Biochemist: Which surface of the target does this antibody Fv cover?

Structural biologist: Mainly a helix and the loop and strand that follow it, on the putative HTH-type transcriptional regulator YdcR from Variovorax sp. PBL-H6. All structures and binding effects here are predicted by computation, not measured in a laboratory.

Biochemist: The target sequence is MPLGSAFPSPLPRATLAGYKAAAMDAVRECFSRATRASSPEGGYFLWLQLPRSVDALALHRLALACNITLAPGQIFSTDRCFTHCVRINFGDGADPRFASALRTVGELVTQLSTN

The starting Fv, numbered sequentially along each chain, is VH: DVQLQESGPSLVKPSQTLSLTCSVTGDSISLYQWSWIRKFPGNRLEYMGFVDRSGRSDYNPSLKSRISITRDTSKNQYYLDLNSVTTEDTATYYCANGNFAYWGQGTLVTVSA VL: DIVLTQSPATLSVTPGNSVSLSCRASQSVDNDLHWYQQKSHESPRLLIKYATVLVSGIPSRFSGSGSGTDFTLSINSVETEDFGMYFCQQDHSILVTFGGGTKLEIK

A model of the two together, with the target as the first chain:
Amino acid sequence: MPLGSAFPSPLPRATLAGYKAAAMDAVRECFSRATRASSPEGGYFLWLQLPRSVDALALHRLALACNITLAPGQIFSTDRCFTHCVRINFGDGADPRFASALRTVGELVTQLSTN
Amino acid sequence: DVQLQESGPSLVKPSQTLSLTCSVTGDSISLYQWSWIRKFPGNRLEYMGFVDRSGRSDYNPSLKSRISITRDTSKNQYYLDLNSVTTEDTATYYCANGNFAYWGQGTLVTVSA
Amino acid sequence: DIVLTQSPATLSVTPGNSVSLSCRASQSVDNDLHWYQQKSHESPRLLIKYATVLVSGIPSRFSGSGSGTDFTLSINSVETEDFGMYFCQQDHSILVTFGGGTKLEIK
Repeated sequence: MPLGSAFPSPLPRATLAGYKAAAMDAVRECFSRATRASSPEGGYFLWLQLPRSVDALALHRLALACNITLAPGQIFSTDRCFTHCVRINFGDGADPRFASALRTVGELVTQLSTN
Repeated sequence: DVQLQESGPSLVKPSQTLSLTCSVTGDSISLYQWSWIRKFPGNRLEYMGFVDRSGRSDYNPSLKSRISITRDTSKNQYYLDLNSVTTEDTATYYCANGNFAYWGQGTLVTVSA
Repeated sequence: DIVLTQSPATLSVTPGNSVSLSCRASQSVDNDLHWYQQKSHESPRLLIKYATVLVSGIPSRFSGSGSGTDFTLSINSVETEDFGMYFCQQDHSILVTFGGGTKLEIK
């Protein structure tokens, strides 16, 4: 599941708002509560600030083993500002694998934050 | 269809431990995070804490170290233990999922001598 | 702690009229504000999530608006089944808090 895709498909604004709400719900249900989520107005992306003990590249490597592609924050800056962040594309929210992919990532975040 | 049901005593004496069980049906509790909330007389709601998907818990600082939230995935249940209760702990107790979309029916617990 | 102040505490309305309920946060919660209805002897029911998103199965006469610190729940043409308590809730901070509630009652 390509949660890290940079190329959003065009969608009606109401459909996109529904996908965003579903992604936010999955984060609230399945991710560590130390996780913070934000989204630019009208965008296709959700920014997750993970618990400070979680490295986004390590998370990405674990997610790849589950056939889930992320956009770890390290690819957006070389100054270590975003090492605990991931970007999620929710534009494919109609895909039935979307919710289960987010649940799997949430489990991995929880596992990494306990070691 | 996820359903939650609280169970436990309706009367607890001061200084004792209040112990409640939330039984979950419709899905495995290991997939999600689960919370306890209480409503005091006068309709004030207080978030108490949660148990996460690894079995770790986090608590409202106002309840400090006298609260414990645990789970048993084999029984599909999670639990609230509140130590050293006083009459100020009299409330209706609810279990709920992590985004507070699904709530149990609530159970009134009275703390009285 | 983020304090949510709901007003009015009690709102009397004749069925068929429209009402608005206010929730004010002590600091910005962006859109991390949610609205619940609780009738007597029932558990809370989620109505609106993320300030403006109507929950599936909730009547369209309910709507939410606002962001940051000032939020409104609106009920267009109140029905008799709408009487009860209404709470706002934020999860912007790690510590979840609820508002004090607004009681909606028949005039």

What comes of the replacements light-chain D91→P and H92→Y, in CDR-L3?

Structural biologist: D91 forms a salt bridge with target R28, while H92 has no steady contact. The pair is computed to be favorable and becomes the template, the design that later replacements build on. P91 rests against R28 without the bridge, and Y92 grazes target R36. Proline may usefully stiffen the loop.

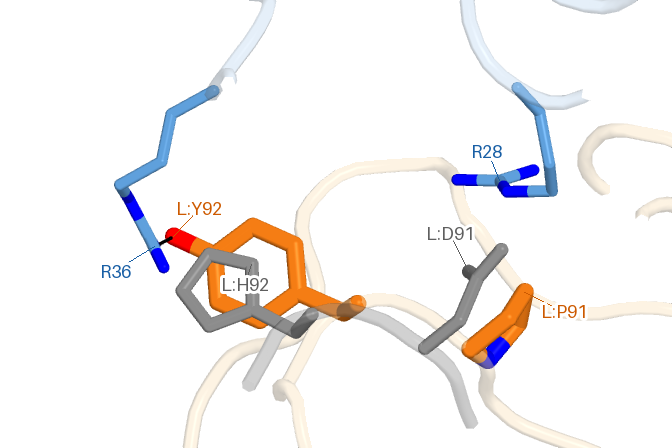
Light-chain D91→P and H92→Y near target R28 and R36, with old side chains gray, new ones orange and target residues blue. These views use one predicted model apiece and draw its polar contacts as dashes; the text counts only contacts that most of the models share.

Biochemist: And heavy-chain Q33→D with S54→G?

Structural biologist: Q33, in CDR-H1, hydrogen-bonds to the backbone of target R28, E29 and F31; S54, in CDR-H2, brushes target T110. The calculation favors this design, making it the template. D33 lies against target S32 and bonds to the target's R33 backbone, and heavy-chain D52 gains a bond to S32. A short carboxylate may suit this loop, though G54 could contribute.

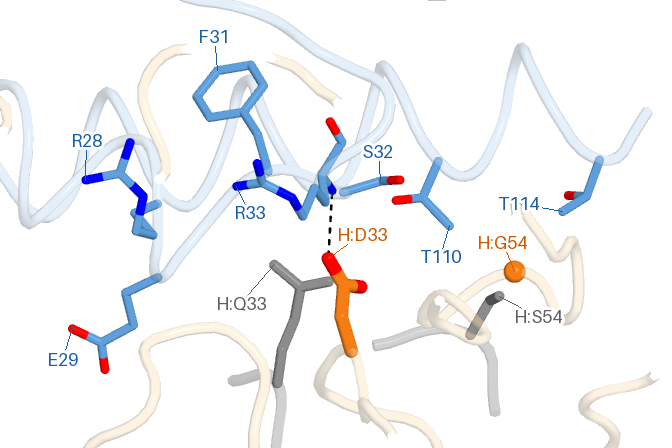
Heavy-chain Q33→D and S54→G, with target R28, E29, F31, S32, R33 and T110.

Biochemist: What about heavy-chain R53→I with light-chain D32→N?

Structural biologist: R53 hydrogen-bonds to the backbone of target E29, C30 and F31, and D32 pairs with target R28. This design is strongly disfavored by the calculation, and no reliable binding mode emerges. Isoleucine's side chain cannot donate hydrogen bonds and asparagine lacks the charge, so either loss could matter.

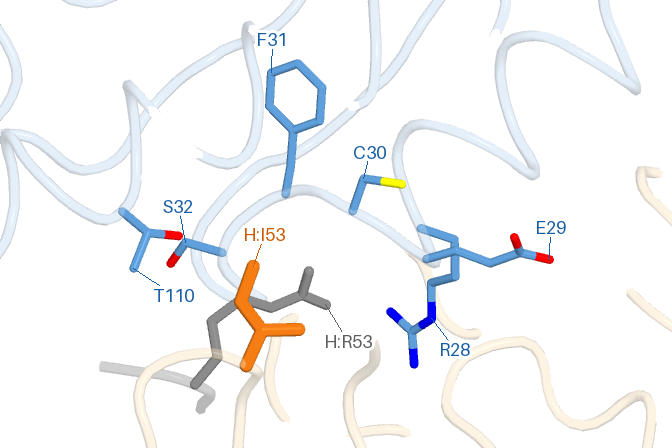
Heavy-chain R53→I beside target E29, C30 and F31.

Biochemist: Light-chain P91→D with I94→L?

Structural biologist: P91 sits against target R28, I94 against target R33, and both make backbone bonds to R33. The result is computed to be highly unfavorable. D91 regains its salt bridge, but light-chain Y50 loses its bond to R28, and L94 keeps only the backbone contact. Loop shape may outweigh the added charge pair.

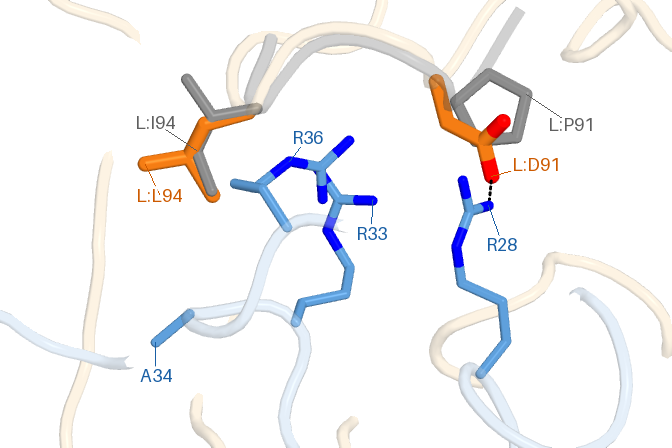
Light-chain P91→D and I94→L, with target R28, R33 and R36.

Biochemist: Suppose light-chain P91→D comes with Y92→H instead?

Structural biologist: P91 contacts target R28 and R33, and Y92 leans on target S38. The calculation strongly disfavors this reversion. D91 bridges to R28 and H92 bonds to target R36 through the backbone, but the Y50 bond to R28 goes again, as does light-chain D30's salt bridge with target K20. The proline and tyrosine together seem to seat the light chain better.

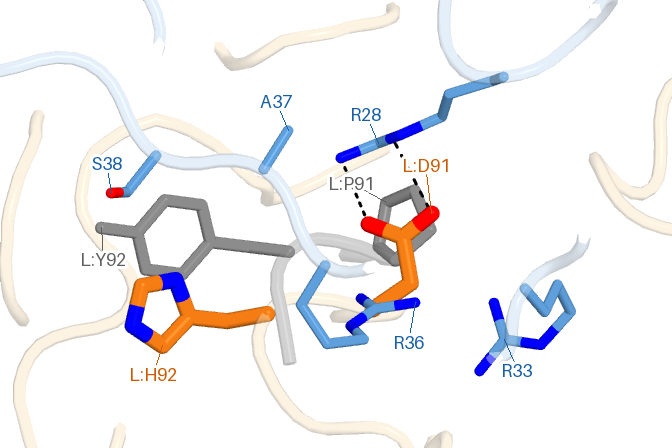
Light-chain P91→D and Y92→H, with target R28, R33, R36 and S38.

Biochemist: How do heavy-chain R56→Q and G98→Q fare?

Structural biologist: R56, in CDR-H2, skims target S113, and G98, in CDR-H3, skims target R28. The pair is favored by the calculation and becomes the template. Q56 has no lasting contact, and Q98 only grazes target R28 and E29. The benefit may be indirect: heavy-chain R53 gains a bond to the R28 backbone, and light-chain P91 and S93 gain backbone bonds to target R36.

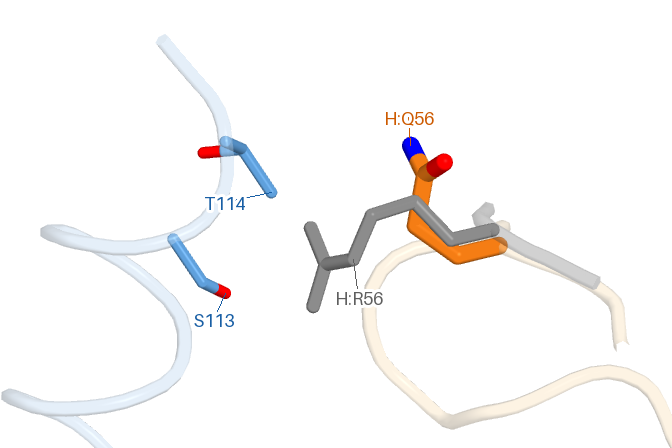
Heavy-chain R56→Q near target S113 and T114.

Biochemist: Heavy-chain D33→R with light-chain P91→D?

Structural biologist: D33 holds target S32 and R33, while P91 makes backbone bonds to target R28 and R36. The combination is computed to be very unfavorable, with no dependable placement of the antibody. Arginine may crowd the loop or repel target R33, but D91 has accompanied large setbacks before.

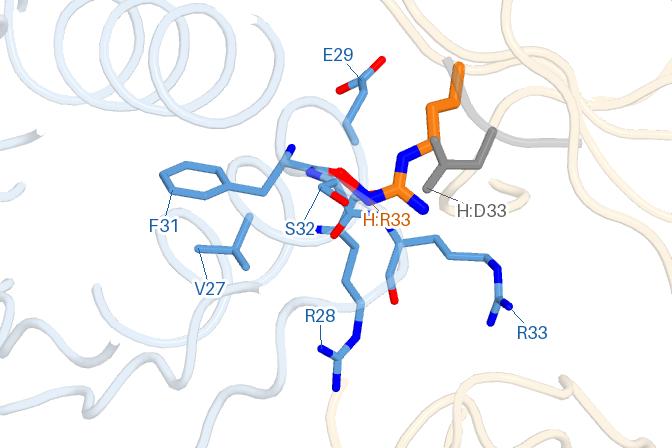
Heavy-chain D33→R amid target R28, F31, S32 and R33.

Biochemist: What of heavy-chain D33→E with light-chain D30→S?

Structural biologist: D33 meets target S32 and R33, and D30, in CDR-L1, pairs with target K20. The calculation heavily disfavors the design and leaves its binding mode uncertain. Glutamate keeps the charge but may be too long, while serine cannot form the salt bridge.

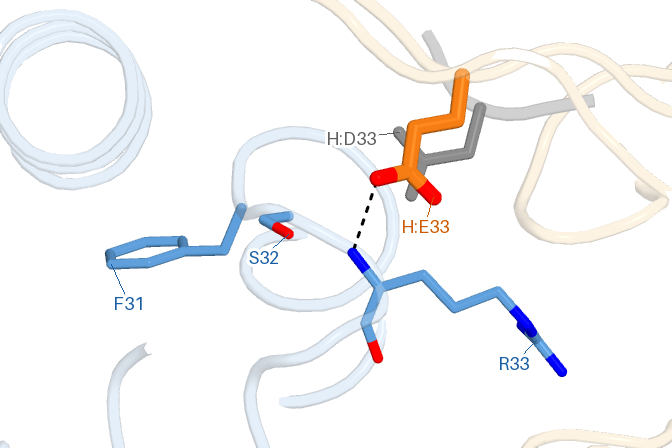
Heavy-chain D33→E beside target F31, S32 and R33.

Biochemist: And light-chain D32→P with V53→M?

Structural biologist: D32 bridges to target R28; V53, in CDR-L2, just reaches target A21. These replacements are computed to be strongly unfavorable. M53 settles against A21 and P32 against target M24, but R28 loses the salt bridge and its bonds to light-chain Y50 and P91. Nonpolar contact probably cannot repay that.

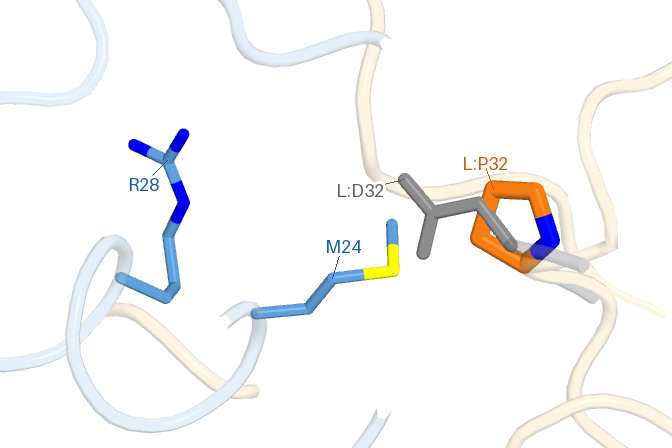
Light-chain D32→P near target M24 and R28.

Biochemist: Heavy-chain Q98→G with light-chain V53→R?

Structural biologist: Q98 lightly contacts target R28 and E29, as V53 does target A21. This design is disfavored by the calculation. G98 has no steady partner and R53 of the light chain rests on A21, while heavy-chain R53 loses its bond to R28 and light-chain Y50 a bond to target D25. Q98 may support that network, though its effect is not isolated.

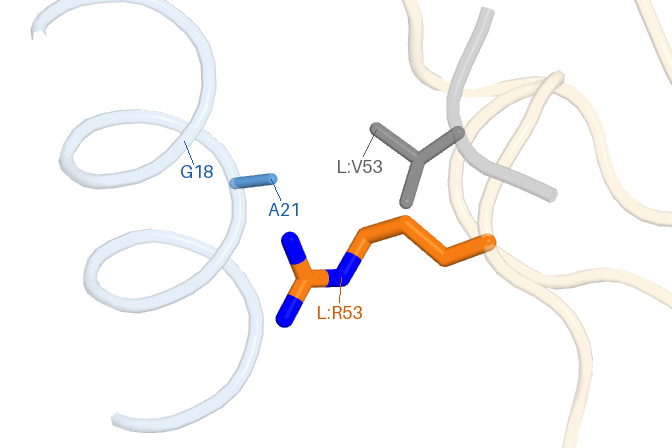
Light-chain V53→R near target G18 and A21.

Biochemist: How about light-chain D32→P with I94→T?

Structural biologist: D32 pairs with target R28, and I94 makes a backbone bond to target R33. The calculation disfavors this by a wide margin. P32 and T94 merely brush target M24 and R36, respectively, and the salt bridges from light-chain D30 and D32 both vanish. That again suggests CDR-L1 needs its acidic side chains.

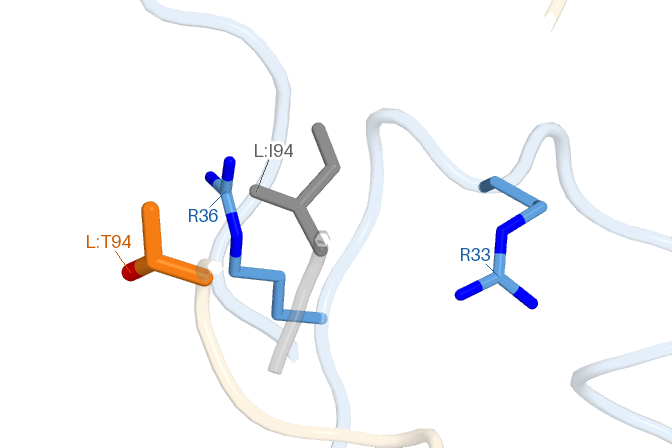
Light-chain I94→T near target R33 and R36.

Biochemist: Heavy-chain D33→Y with light-chain V96→S?

Structural biologist: D33 engages target S32 and R33, and V96, in CDR-L3, grazes R33. The design is computed to be highly unfavorable, and the complex cannot be modelled with confidence. Arginine, glutamate and tyrosine are all larger than aspartate, hinting at limited room, though none comes alone.

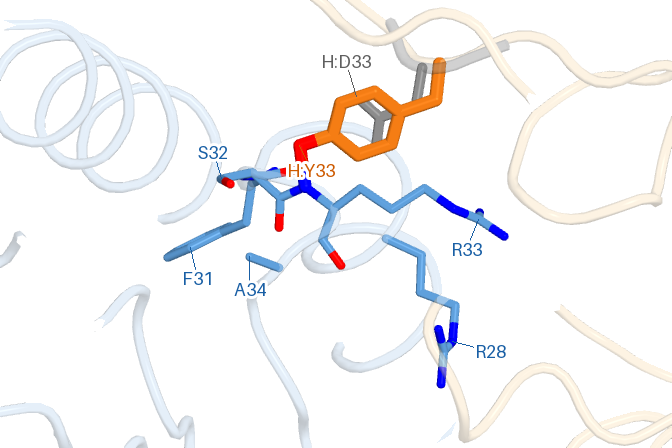
Heavy-chain D33→Y beside target F31, S32, R33 and A34.

Biochemist: What happens with heavy-chain F50→Y and light-chain S93→M?

Structural biologist: F50 lies against target R33, and S93 makes backbone bonds to target R33 and R36. The pair is computed to be unfavorable. The new heavy-chain tyrosine keeps its R33 contact, but M93 loses those bonds and light-chain P91 lets go of target R28. Methionine's bulk may displace CDR-L3.

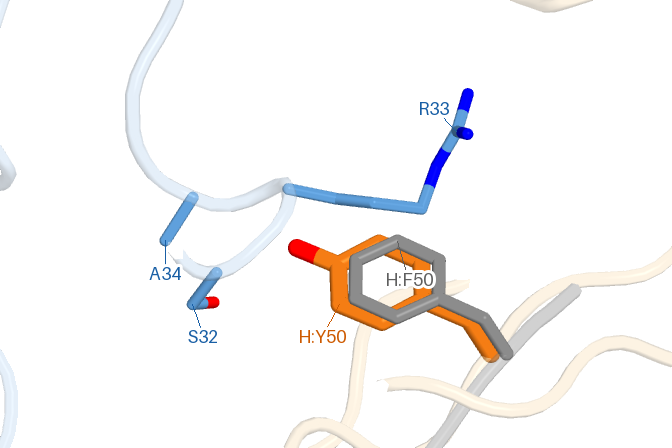
Heavy-chain F50→Y beside target S32, R33 and A34.

Biochemist: Heavy-chain R53→Y with light-chain D32→Y?

Structural biologist: R53 bonds to the target backbone from R28 through F31, and D32 pairs with R28. The calculation strongly disfavors the design and finds no trustworthy arrangement. Tyrosine presumably replaces neither arginine's spread of hydrogen-bond donors at the helix end nor aspartate's charge.

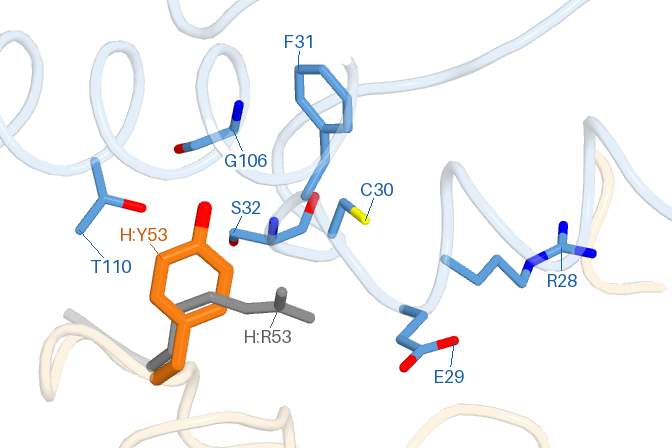
Heavy-chain R53→Y, overlaid on the template's pose, with target R28, E29, C30 and F31.

Biochemist: And heavy-chain F50→L with light-chain Y92→R?

Structural biologist: F50 contacts target R33, while Y92 rests on target S38 and makes a backbone bond to target R36. This is computed to be very unfavorable. L50 still meets R33, but R92 only skims target R28, and the antibody shifts. Heavy-chain D52 and D58 gain salt bridges to R33, while heavy-chain D33 loses its hold. Another arginine may sit poorly beside this basic patch.

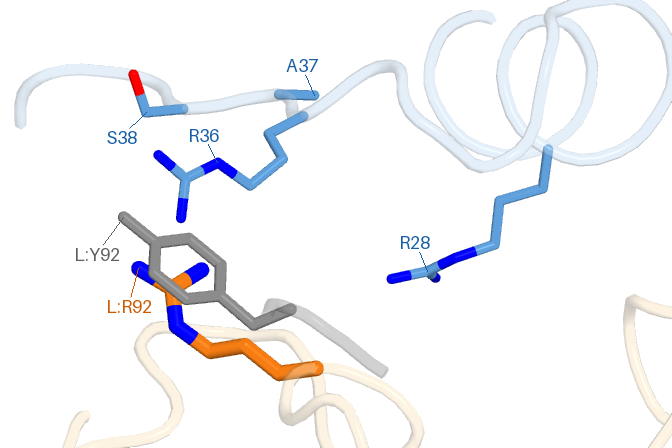
Light-chain Y92→R, with target R28, R36, A37 and S38.

Biochemist: Which design comes out best overall?

Structural biologist: The one carrying heavy-chain Q33→D, S54→G, R56→Q and G98→Q with light-chain D91→P and H92→Y. The calculation greatly favors it over the start, and its interface is confidently predicted.

Its sequence is VH: DVQLQESGPSLVKPSQTLSLTCSVTGDSISLYDWSWIRKFPGNRLEYMGFVDRGGQSDYNPSLKSRISITRDTSKNQYYLDLNSVTTEDTATYYCANQNFAYWGQGTLVTVSA VL: DIVLTQSPATLSVTPGNSVSLSCRASQSVDNDLHWYQQKSHESPRLLIKYATVLVSGIPSRFSGSGSGTDFTLSINSVETEDFGMYFCQQPYSILVTFGGGTKLEIK

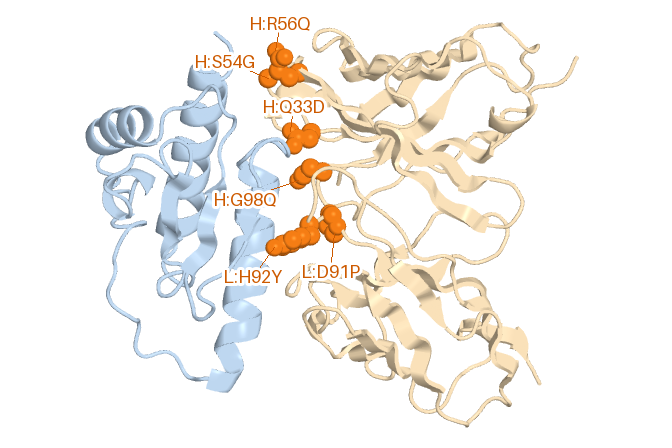
The whole final complex, with the target pale blue, the binder pale orange and side chains that differ from the start as orange spheres.

Biochemist: So what does this target want from a binder?

Structural biologist: Along the helix, the predictions favor acidic light-chain D30 and D32 facing target K20 and R28, light-chain K49 opposite target D25, and aromatic light-chain Y50 covering target A21 and M24 while bonding to D25 and R28. At the helix end, they favor heavy-chain R53 donating hydrogen bonds to the backbone.

On the target's loop, they favor short, acidic heavy-chain D33 and D52 at S32, and aromatic heavy-chain F50 against R33. Light-chain P91, Y92, S93 and I94 supply backbone bonds to target R28, R33 and R36.

Because the replacements come in pairs, individual blame is uncertain. Still, the predictions argue against enlarging heavy-chain D33, replacing heavy-chain R53, removing the CDR-L1 charges, or trading light-chain P91 for aspartate, even though that can restore a salt bridge.